# Mutating an antibody Fv against an AlpA family transcriptional regulator

The target was an AlpA family transcriptional regulator from Actinomycetes, possibly a single domain of it: MSEFGEFVGGAEIGRLFGISRQRVYQLTSRADFPEPVAQLAMGNVWRTEDVRGWARNHGRAMPGDDPV

The starting Fv, numbered sequentially along each chain (H: and L: mark its heavy and light residues; unprefixed residues are the target's), was: VH: QVHLVQSGAEVKEPGSSVTVSCKASGGSISDFAWSWVRQAPGQGLEWMGGIVPDYDTETSAQRFQGRVTFTADESTTTVYMDLSSLRSDDTAVYYCARELELNPEEYPTVSSFGFGSWGQGTLVTVSS VL: EIVMTQSPATLSLSSGERATLSCRASRSIESDLAWYQQKPGQAPRLLIYDASTRATGFSARFAGSGSGTEFTLTISSLQSEDSAIYYCQQDFSKPYVTFGQGTKVEIK

The two are predicted to dock like this:
């Protein structure tokens, strides 16, 4: 969280989850992944808390989350 | 298709450190996650952790935290594992592995794709 | 940590028989399961990903199934080259990975 603002793109999601660029493309293509808040020529933009909320609902560890 | 070639076998004293290298040929090491998996004699596979070279993000399995470091060198297309404070139960074959490369058509429907490429393994023996 | 438990430890069968290998997860992993084949002296080889998708180079005799916590690998007509140890592996809590302890398949 501390390295990320209110919004994230694909590269930020990769850093947030500790996953590869291929995995980011795979993950953000899923029907259950949050809708982007903007679609720019340089890529999609998501709200950081939507991505964190999605991760929590899918049992996924994220930087800054409690390890339990 | 990427080919992973690991460094040669090593014999180590307790308390020392080892570095195992994994050179990828047939492509860059970007875009993919890389993992290290070890296998003690007669035992199963144990995931140690890995690195995402694009973001220089490394993750370690809890039992290796503080003892293992993962690095990558894009200019030589090589990933590395460094294990310190070696003890006899670290004797194992150490494998590097890369996640399977998916066809983009699979992205919406595939959620797990495993390790598609594996190095040949590096035997590290820690003398007792 | 998500614990993967395989059964049986060893499966000893005759050529041509149907082998059934089980893998159980300590919590739901949806379909985030892979199977690997490992022959003596060799690296593991990816066999099944996403629970049921067969990797390139493996016969249709191999089939993966299951979701949630219970998964099965079936070898429909066991052949001598199928003698190996088979591991299941989850990656549900990416980037974290755990393997099952393995099932050894051997030909009588």

All structures and binding outcomes described here were computed, and none was measured.

Round 1. H:Val52Ile + H:Leu102Phe + L:Asp32Thr: a worse binder than the starting design, by prediction. In CDR-H2, isoleucine added Gly18 to the existing contact with Ile19. In CDR-H3, phenylalanine kept the backbone hydrogen bond to Gln22 but no longer packed against it. In CDR-L1, neutral threonine gave up the salt bridge to Arg60, a plausible cost, although L:Glu30 picked up that arginine. The starting sequence remained the working design.

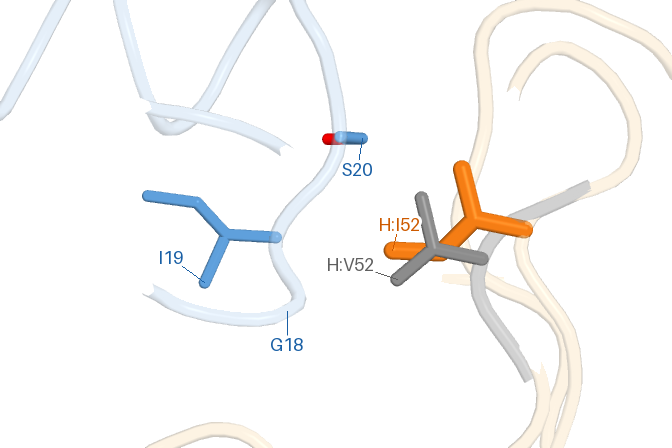
H:Val52Ile beside Gly18, Ile19 and Ser20, with the old side chain gray, the new one orange and the target's residues blue. The close-ups each come from a single predicted structure, whose polar contacts are dashed; a bond that most other predictions lack is treated as absent in the text.

Round 2. Once H:Ala33Ile + H:Val110Pro + H:Ser112His was introduced, the predicted interaction weakened. The larger side chain at H:33, in CDR-H1, reached Ile19 and Arg23, proline preserved the backbone hydrogen bond to Gln26, and histidine remained peripheral. However, H:Asp31, H:Phe32 and H:Tyr107 each lost a contact with Gln22, suggesting that the added bulk had shifted the loops. The set was discarded.

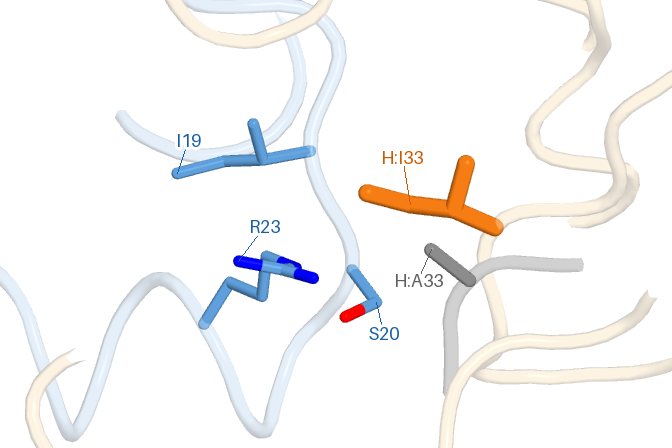
H:Ala33Ile with Ile19, Ser20 and Arg23.

Round 3. In the model, H:Asp54Pro + H:Leu102Glu appeared to leave the Fv worse at binding the target. Proline in CDR-H2 could not replace the aspartate's salt bridge to Arg21. Glutamate retained the backbone bond to Gln22 without leucine's packing, and other heavy-chain contacts with Gln22 fell away. Either loss could have contributed, and neither mutation was kept.

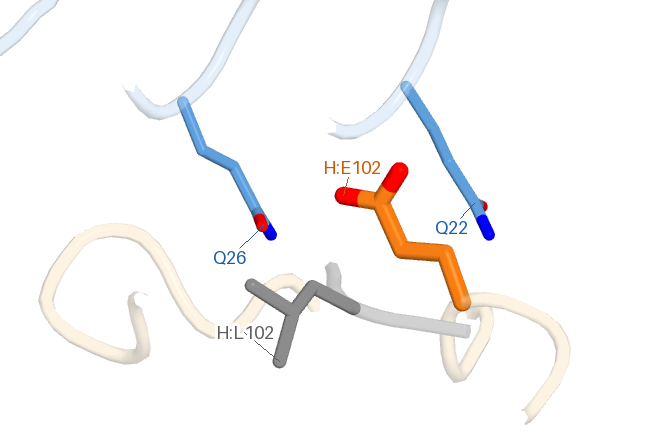
H:Leu102Glu with Gln22 and Gln26.

Round 4. Carrying H:Tyr55Ile + H:Glu99Ser + L:Asp91Glu, the Fv was predicted to bind worse than the working design. The CDR-H2 tyrosine had lain across Ala11, Gly14 and Arg15, where small residues leave a helix face open to a flat ring. Isoleucine reached only Arg15 and Gly18. Serine, shorter than the CDR-H3 glutamate, lost the hydrogen bonds to Ser20 and Gln22. Since L:91, in CDR-L3, still paired with Arg23, the heavy-chain changes seemed the likelier cause. All were dropped.

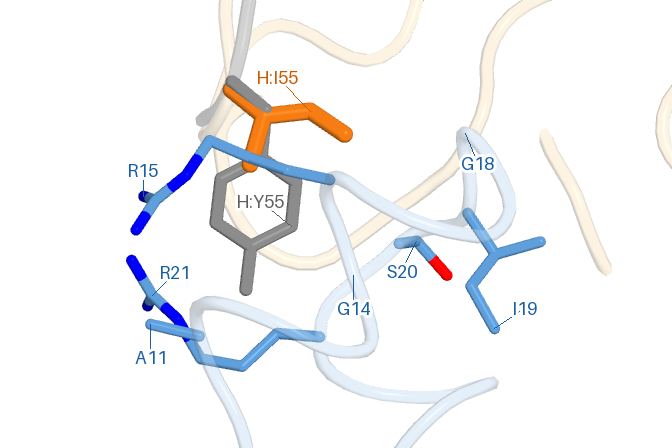
H:Tyr55Ile with Ala11, Gly14, Arg15 and Gly18 through Arg21.

Round 5. H:Tyr107Pro + H:Pro108Asp + H:Val110Leu: essentially no change in predicted binding. This stretch of CDR-H3 surrendered the tyrosine's packing against Gln22, Tyr25 and Gln26 and the backbone bond from H:110 to Gln26, while H:Asp108 only grazed the target. The salt bridge from L:Asp91 to Arg23 also went. New packing elsewhere may have compensated, but the contacts did not readily explain the tolerance. The working design stood.

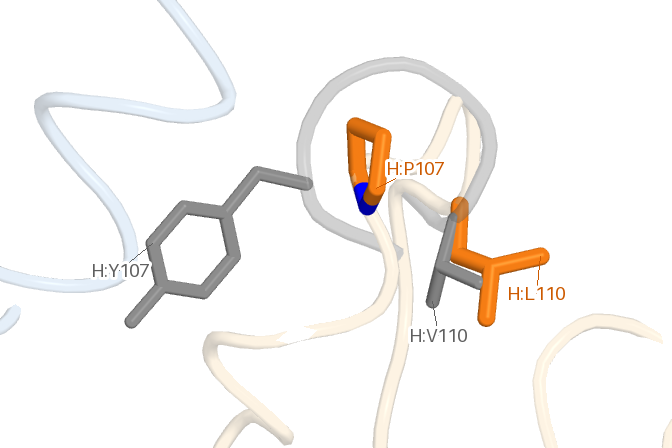
H:Tyr107Pro + H:Val110Leu, with the old binder laid onto the new pose and no target residue near enough to draw.

Round 6. Once L:Asp91Glu + L:Lys94Phe was introduced, the modelled interaction strengthened. The CDR-L3 lysine had placed a positive charge close to Arg23 and Arg60. Phenylalanine removed that charge and packed among Phe17, Ile19, Leu27 and both arginines, while L:Glu91 maintained the salt bridge to Arg23. Relief of repulsion and better nonpolar contact were both plausible explanations, though neither mutation was tested alone. This became the working design.

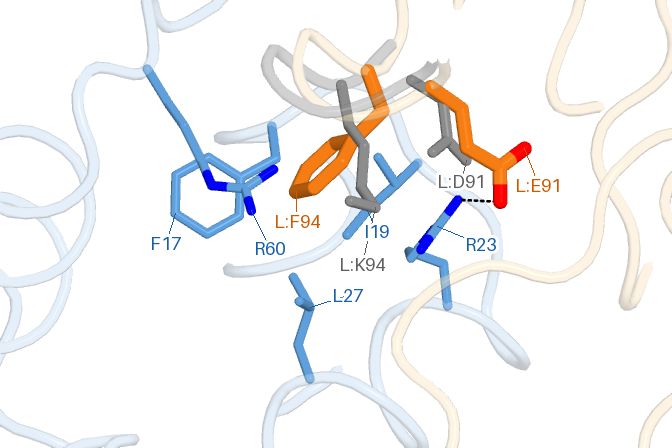
L:Asp91Glu + L:Lys94Phe with Phe17, Ile19, Arg23, Leu27 and Arg60.

Round 7. In the model, H:Leu102Tyr + L:Phe94Trp left the Fv about as good at binding as before. Tyrosine reproduced both the packing and the backbone bond that leucine had made with Gln22. Tryptophan occupied much the same site as phenylalanine, reaching Trp54 in place of Arg23, while H:Tyr107 slipped from Tyr25 and Gln26. The larger side chains brought no net gain and were not retained.

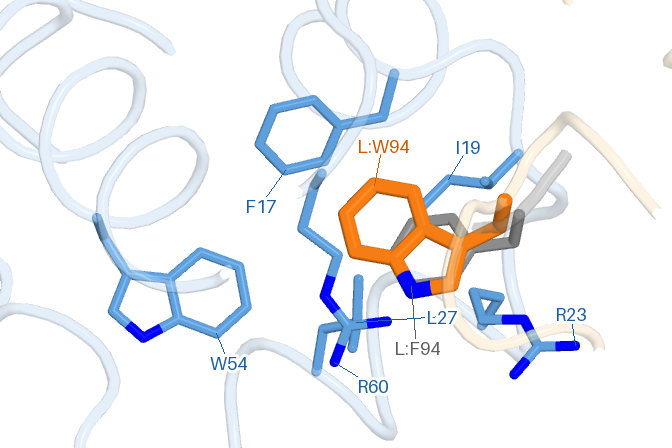
L:Phe94Trp with Phe17, Ile19, Arg23, Leu27, Trp54 and Arg60.

Round 8. Carrying H:Tyr107Trp + L:Asp32Glu + L:Phe94Ala, the Fv was predicted to bind better than the working design. Tryptophan packed only against Tyr25, and alanine made just glancing contacts where the ring had been. The longer acid at L:32, however, bridged Arg23 and Arg60, whereas aspartate had by then scarcely reached Arg60. L:Glu30 also paired with Arg60, and L:Pro95 settled against Gly18 and Pro63. An aromatic at L:94 was thus dispensable here, suggesting that removing the lysine had mattered in round 6. All three mutations were carried forward.

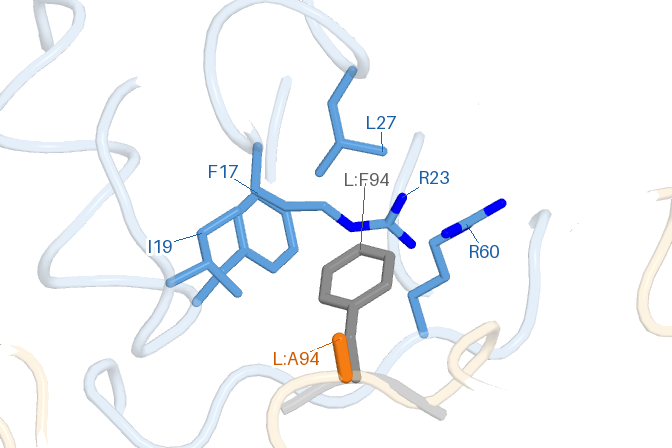
L:Phe94Ala with Phe17, Ile19, Arg23, Leu27 and Arg60.

Round 9. H:Val52Ile + H:Trp107Tyr + L:Pro95Leu: a far worse binder, by prediction. Isoleucine again added Gly18, and tyrosine touched Gln22 as well as Tyr25. Leucine in CDR-L3 exchanged proline's contacts with Gly18 and Pro63 for Ala61, and neighbouring L:Tyr96 lost Pro63 too. Proline restricts the backbone and may have held this loop in shape. The set was rejected.

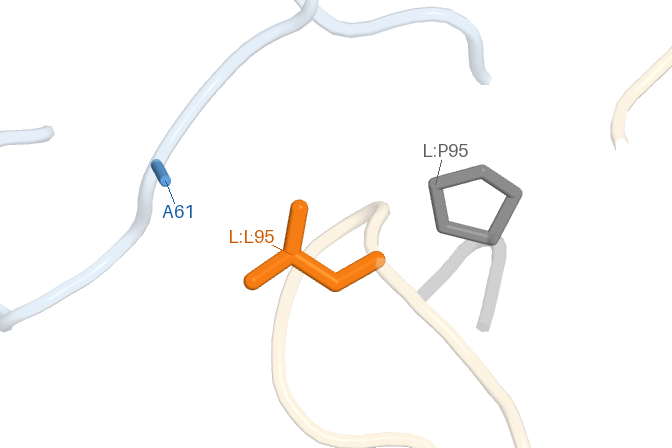
L:Pro95Leu near Ala61, with the old binder laid onto the new pose.

Round 10. Once H:Tyr55Leu + H:Glu99Leu + L:Glu91Thr was introduced, the predicted interaction weakened sharply. Leucine at H:55 covered Gly14 and Arg15 but missed Ala11, and leucine at H:99 could not hydrogen-bond to Ser20. Threonine gained a backbone bond to Arg23, which the glutamate had only brushed, but removed a negative charge beside it. As in round 4, replacing H:Tyr55 and H:Glu99 together fared badly, and nothing was kept.

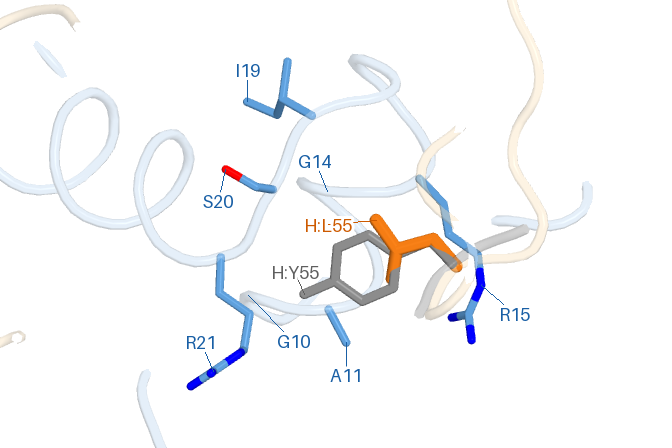
H:Tyr55Leu with Gly10, Ala11, Gly14, Arg15 and Ile19 through Arg21.

Round 11. In the model, H:Tyr55Asp + H:Phe113Ser + L:Glu32Arg appeared to leave the Fv much worse at binding. No reliable arrangement of the complex emerged, so only the former contacts could be interpreted. The mutations removed one ring from the Ala11 helix and another, in CDR-H3, from Arg23 and Gln26. They also put a positive charge where glutamate had paired with Arg23 and Arg60, probably creating repulsion. The working design was unchanged.

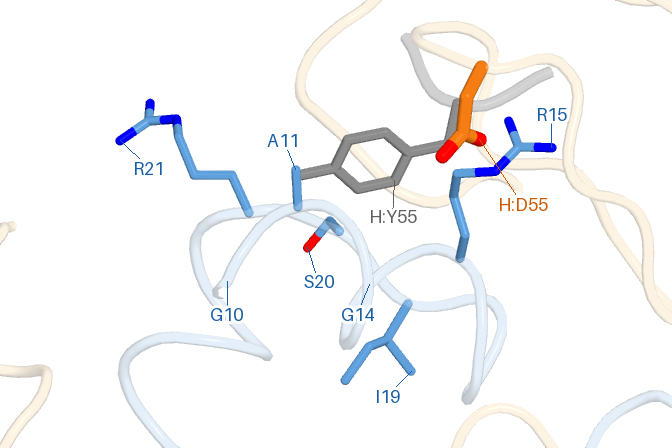
H:Tyr55Asp with Gly10, Ala11, Gly14, Arg15 and Ile19 through Arg21.

Round 12. Carrying H:Phe32Thr + H:Glu99Tyr + L:Glu32Trp, the Fv was predicted to bind far worse than the working design. H:32 stayed marginal, and tyrosine at H:99 lost the hydrogen bond to Ser20. Tryptophan packed against Arg23 and Leu27 but forfeited the glutamate's salt bridges, while L:Glu30 released Arg60. Bulk seemed a poor substitute for charge here, and the set was abandoned.

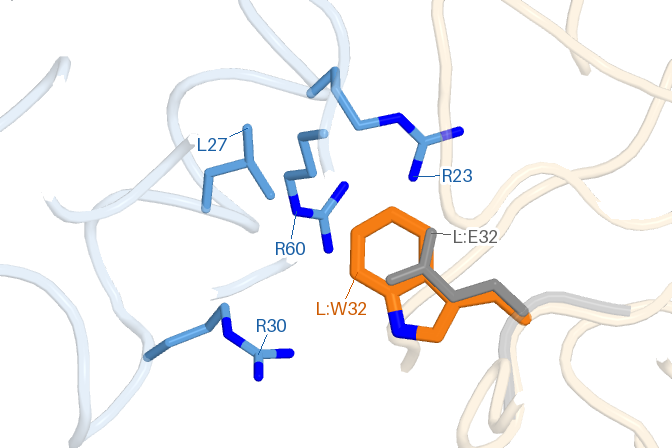
L:Glu32Trp with Arg23, Leu27, Arg30 and Arg60.

Round 13. H:Tyr55Trp + H:Leu102Gln + L:Pro95Leu: a much poorer binder, by prediction. Tryptophan kept the tyrosine's contacts, added Arg21 and hydrogen-bonded to the Ile19 backbone. Glutamine, by contrast, lost both packing and backbone bonding to Gln22. Leucine lay against Met62 and Pro63 but left Gly18, and L:Tyr96 again lost Pro63. The resemblance to round 9 cast suspicion on L:Pro95Leu without isolating it. None was adopted.

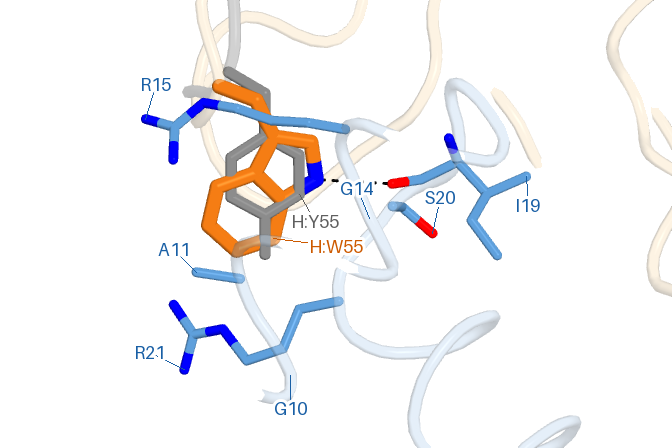
H:Tyr55Trp with Gly10, Ala11, Gly14, Arg15 and Ile19 through Arg21.

Round 14. Once H:Glu99Pro + H:Phe113Pro + L:Glu32Asp was introduced, the modelled interaction weakened greatly. H:99 lost its bond to Ser20, and H:113 its packing against Arg23 and Gln26. The backbone bonds from H:Leu100 and H:Leu102 to Gln22 also disappeared, as though the prolines had distorted CDR-H3. The shorter acid at L:32 held Arg23 but no longer Arg60. The mutations were set aside.

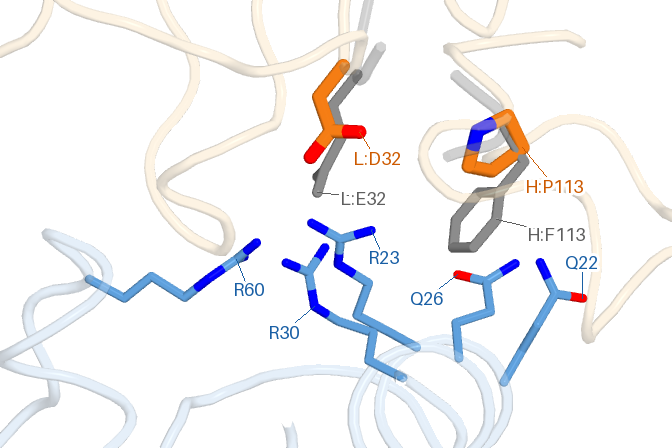
H:Phe113Pro + L:Glu32Asp with Gln22, Arg23, Gln26, Arg30 and Arg60.

Round 15. In the model, H:Val52Ala + H:Trp107Tyr + H:Val110Asp left the Fv no better or worse at binding, or nearly so. Alanine largely withdrew from Ile19 and Ser20, but tyrosine still packed against Tyr25. Aspartate preserved the bond to Gln26, which came from the backbone and needed no particular side chain. This tolerance made H:Trp107Tyr a less likely cause of the decline in round 9. The working design was retained.

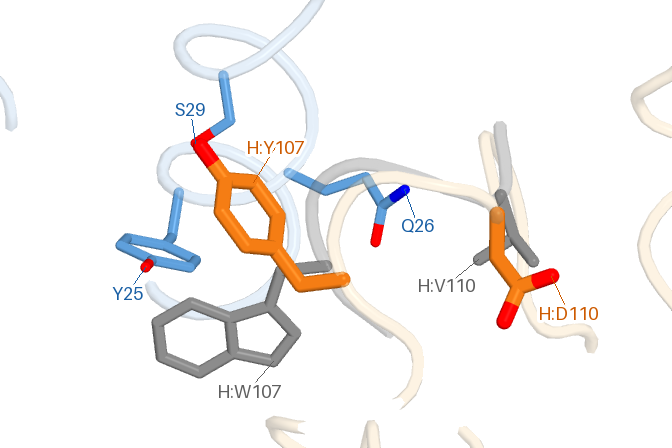
H:Trp107Tyr + H:Val110Asp near Tyr25, Gln26 and Ser29, with the old binder laid onto the new pose.

Round 16. Carrying H:Leu100Ile + H:Glu101Asp + H:Phe113Tyr, the Fv was predicted to bind much like the working design. Among these conservative CDR-H3 changes, isoleucine kept the backbone bond to Gln22 and aspartate stayed at the margin. Tyrosine hydrogen-bonded to the Gln22 backbone and packed against Gln22 and Arg23, but left Gln26, and H:Leu102 lost its packing. Gains and losses apparently balanced, and the set was not taken forward.

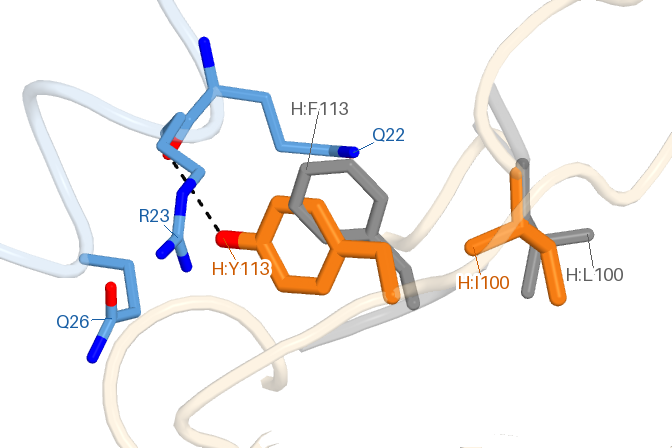
H:Leu100Ile + H:Phe113Tyr with Gln22, Arg23 and Gln26.

Round 17. H:Pro108Glu + H:Thr109Lys + L:Ala94Asp: a worse binder, by prediction. H:Glu108 gained a hydrogen bond to Tyr25, H:109 remained out of contact, and L:Asp94 formed salt bridges with Arg23 and Arg60. These gains did not explain the outcome. Possibly a charge was costly to bury against Ile19, or it competed with L:Glu30, which lost Arg60. The mutations were discarded.

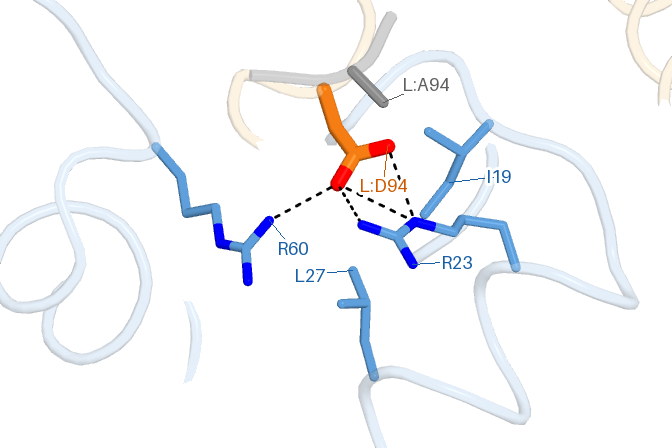
L:Ala94Asp with Ile19, Arg23, Leu27 and Arg60.

Round 18. Once H:Asp54Glu + H:Phe113Val + L:Glu91Asp was introduced, the predicted interaction strengthened. Aspartate at H:54 had drifted out of contact, and the longer glutamate restored the salt bridge to Arg21. At L:91 the shorter acid fitted more closely, making a salt bridge and a backbone bond with Arg23. Valine gave up phenylalanine's packing, perhaps allowing the adjustment in which H:Trp107 reached Arg21 and took over from H:Val110 in bonding to Gln26. The individual contributions were not separable, and all three were kept.

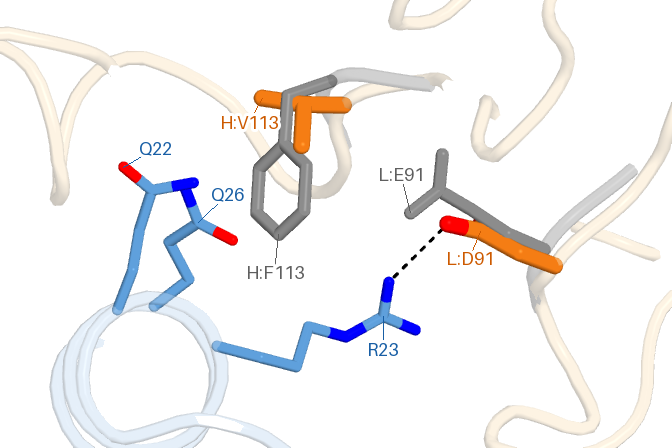
H:Phe113Val + L:Glu91Asp with Gln22, Arg23 and Gln26.

The round 18 design was the best overall, with a confidently modelled interface and far better predicted binding than the start. It differed by H:Asp54Glu + H:Tyr107Trp + H:Phe113Val + L:Asp32Glu + L:Lys94Ala, L:91 having returned to aspartate.

Its sequence was: VH: QVHLVQSGAEVKEPGSSVTVSCKASGGSISDFAWSWVRQAPGQGLEWMGGIVPEYDTETSAQRFQGRVTFTADESTTTVYMDLSSLRSDDTAVYYCARELELNPEEWPTVSSVGFGSWGQGTLVTVSS VL: EIVMTQSPATLSLSSGERATLSCRASRSIESELAWYQQKPGQAPRLLIYDASTRATGFSARFAGSGSGTEFTLTISSLQSEDSAIYYCQQDFSAPYVTFGQGTKVEIK

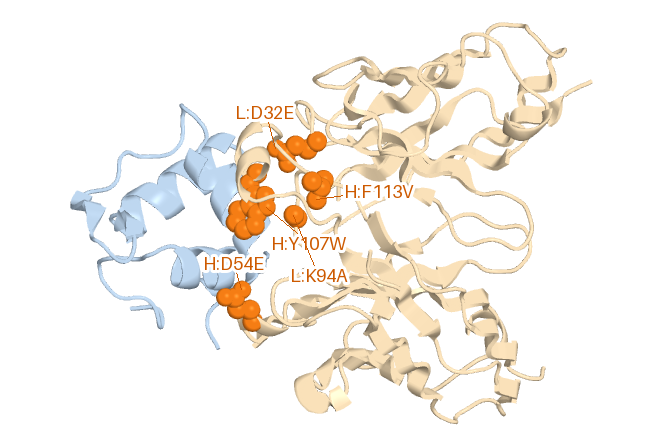
The whole final complex, with the target pale blue, the binder pale orange and side chains that differ from the start as orange spheres.

Although most mutations were judged only in combination, the predictions favored a binder that met this target's arginines with well-placed acids. Glutamate at H:54 reached Arg21, glutamates at L:30 and L:32 shared Arg30 and Arg60, and L:Glu32 and L:Asp91 held Arg23. They also favored H:Glu99 for hydrogen bonding to Ser20 and Gln22, an undisturbed backbone at H:100 and H:102 facing Gln22, and H:Tyr55 lying across the Ala11 helix. L:Pro95 and L:Tyr96 supplied packing against Pro63. An uncharged residue suited L:94, where alanine sufficed, whereas H:107, H:110 and H:113 each accepted several side chains. The predictions argued against either charge at L:94, a neutral or positive residue at L:32, prolines introduced together at H:99 and H:113, and replacement of H:Tyr55, H:Glu99 or L:Pro95, which accompanied poorer modelled binding every time it was tried.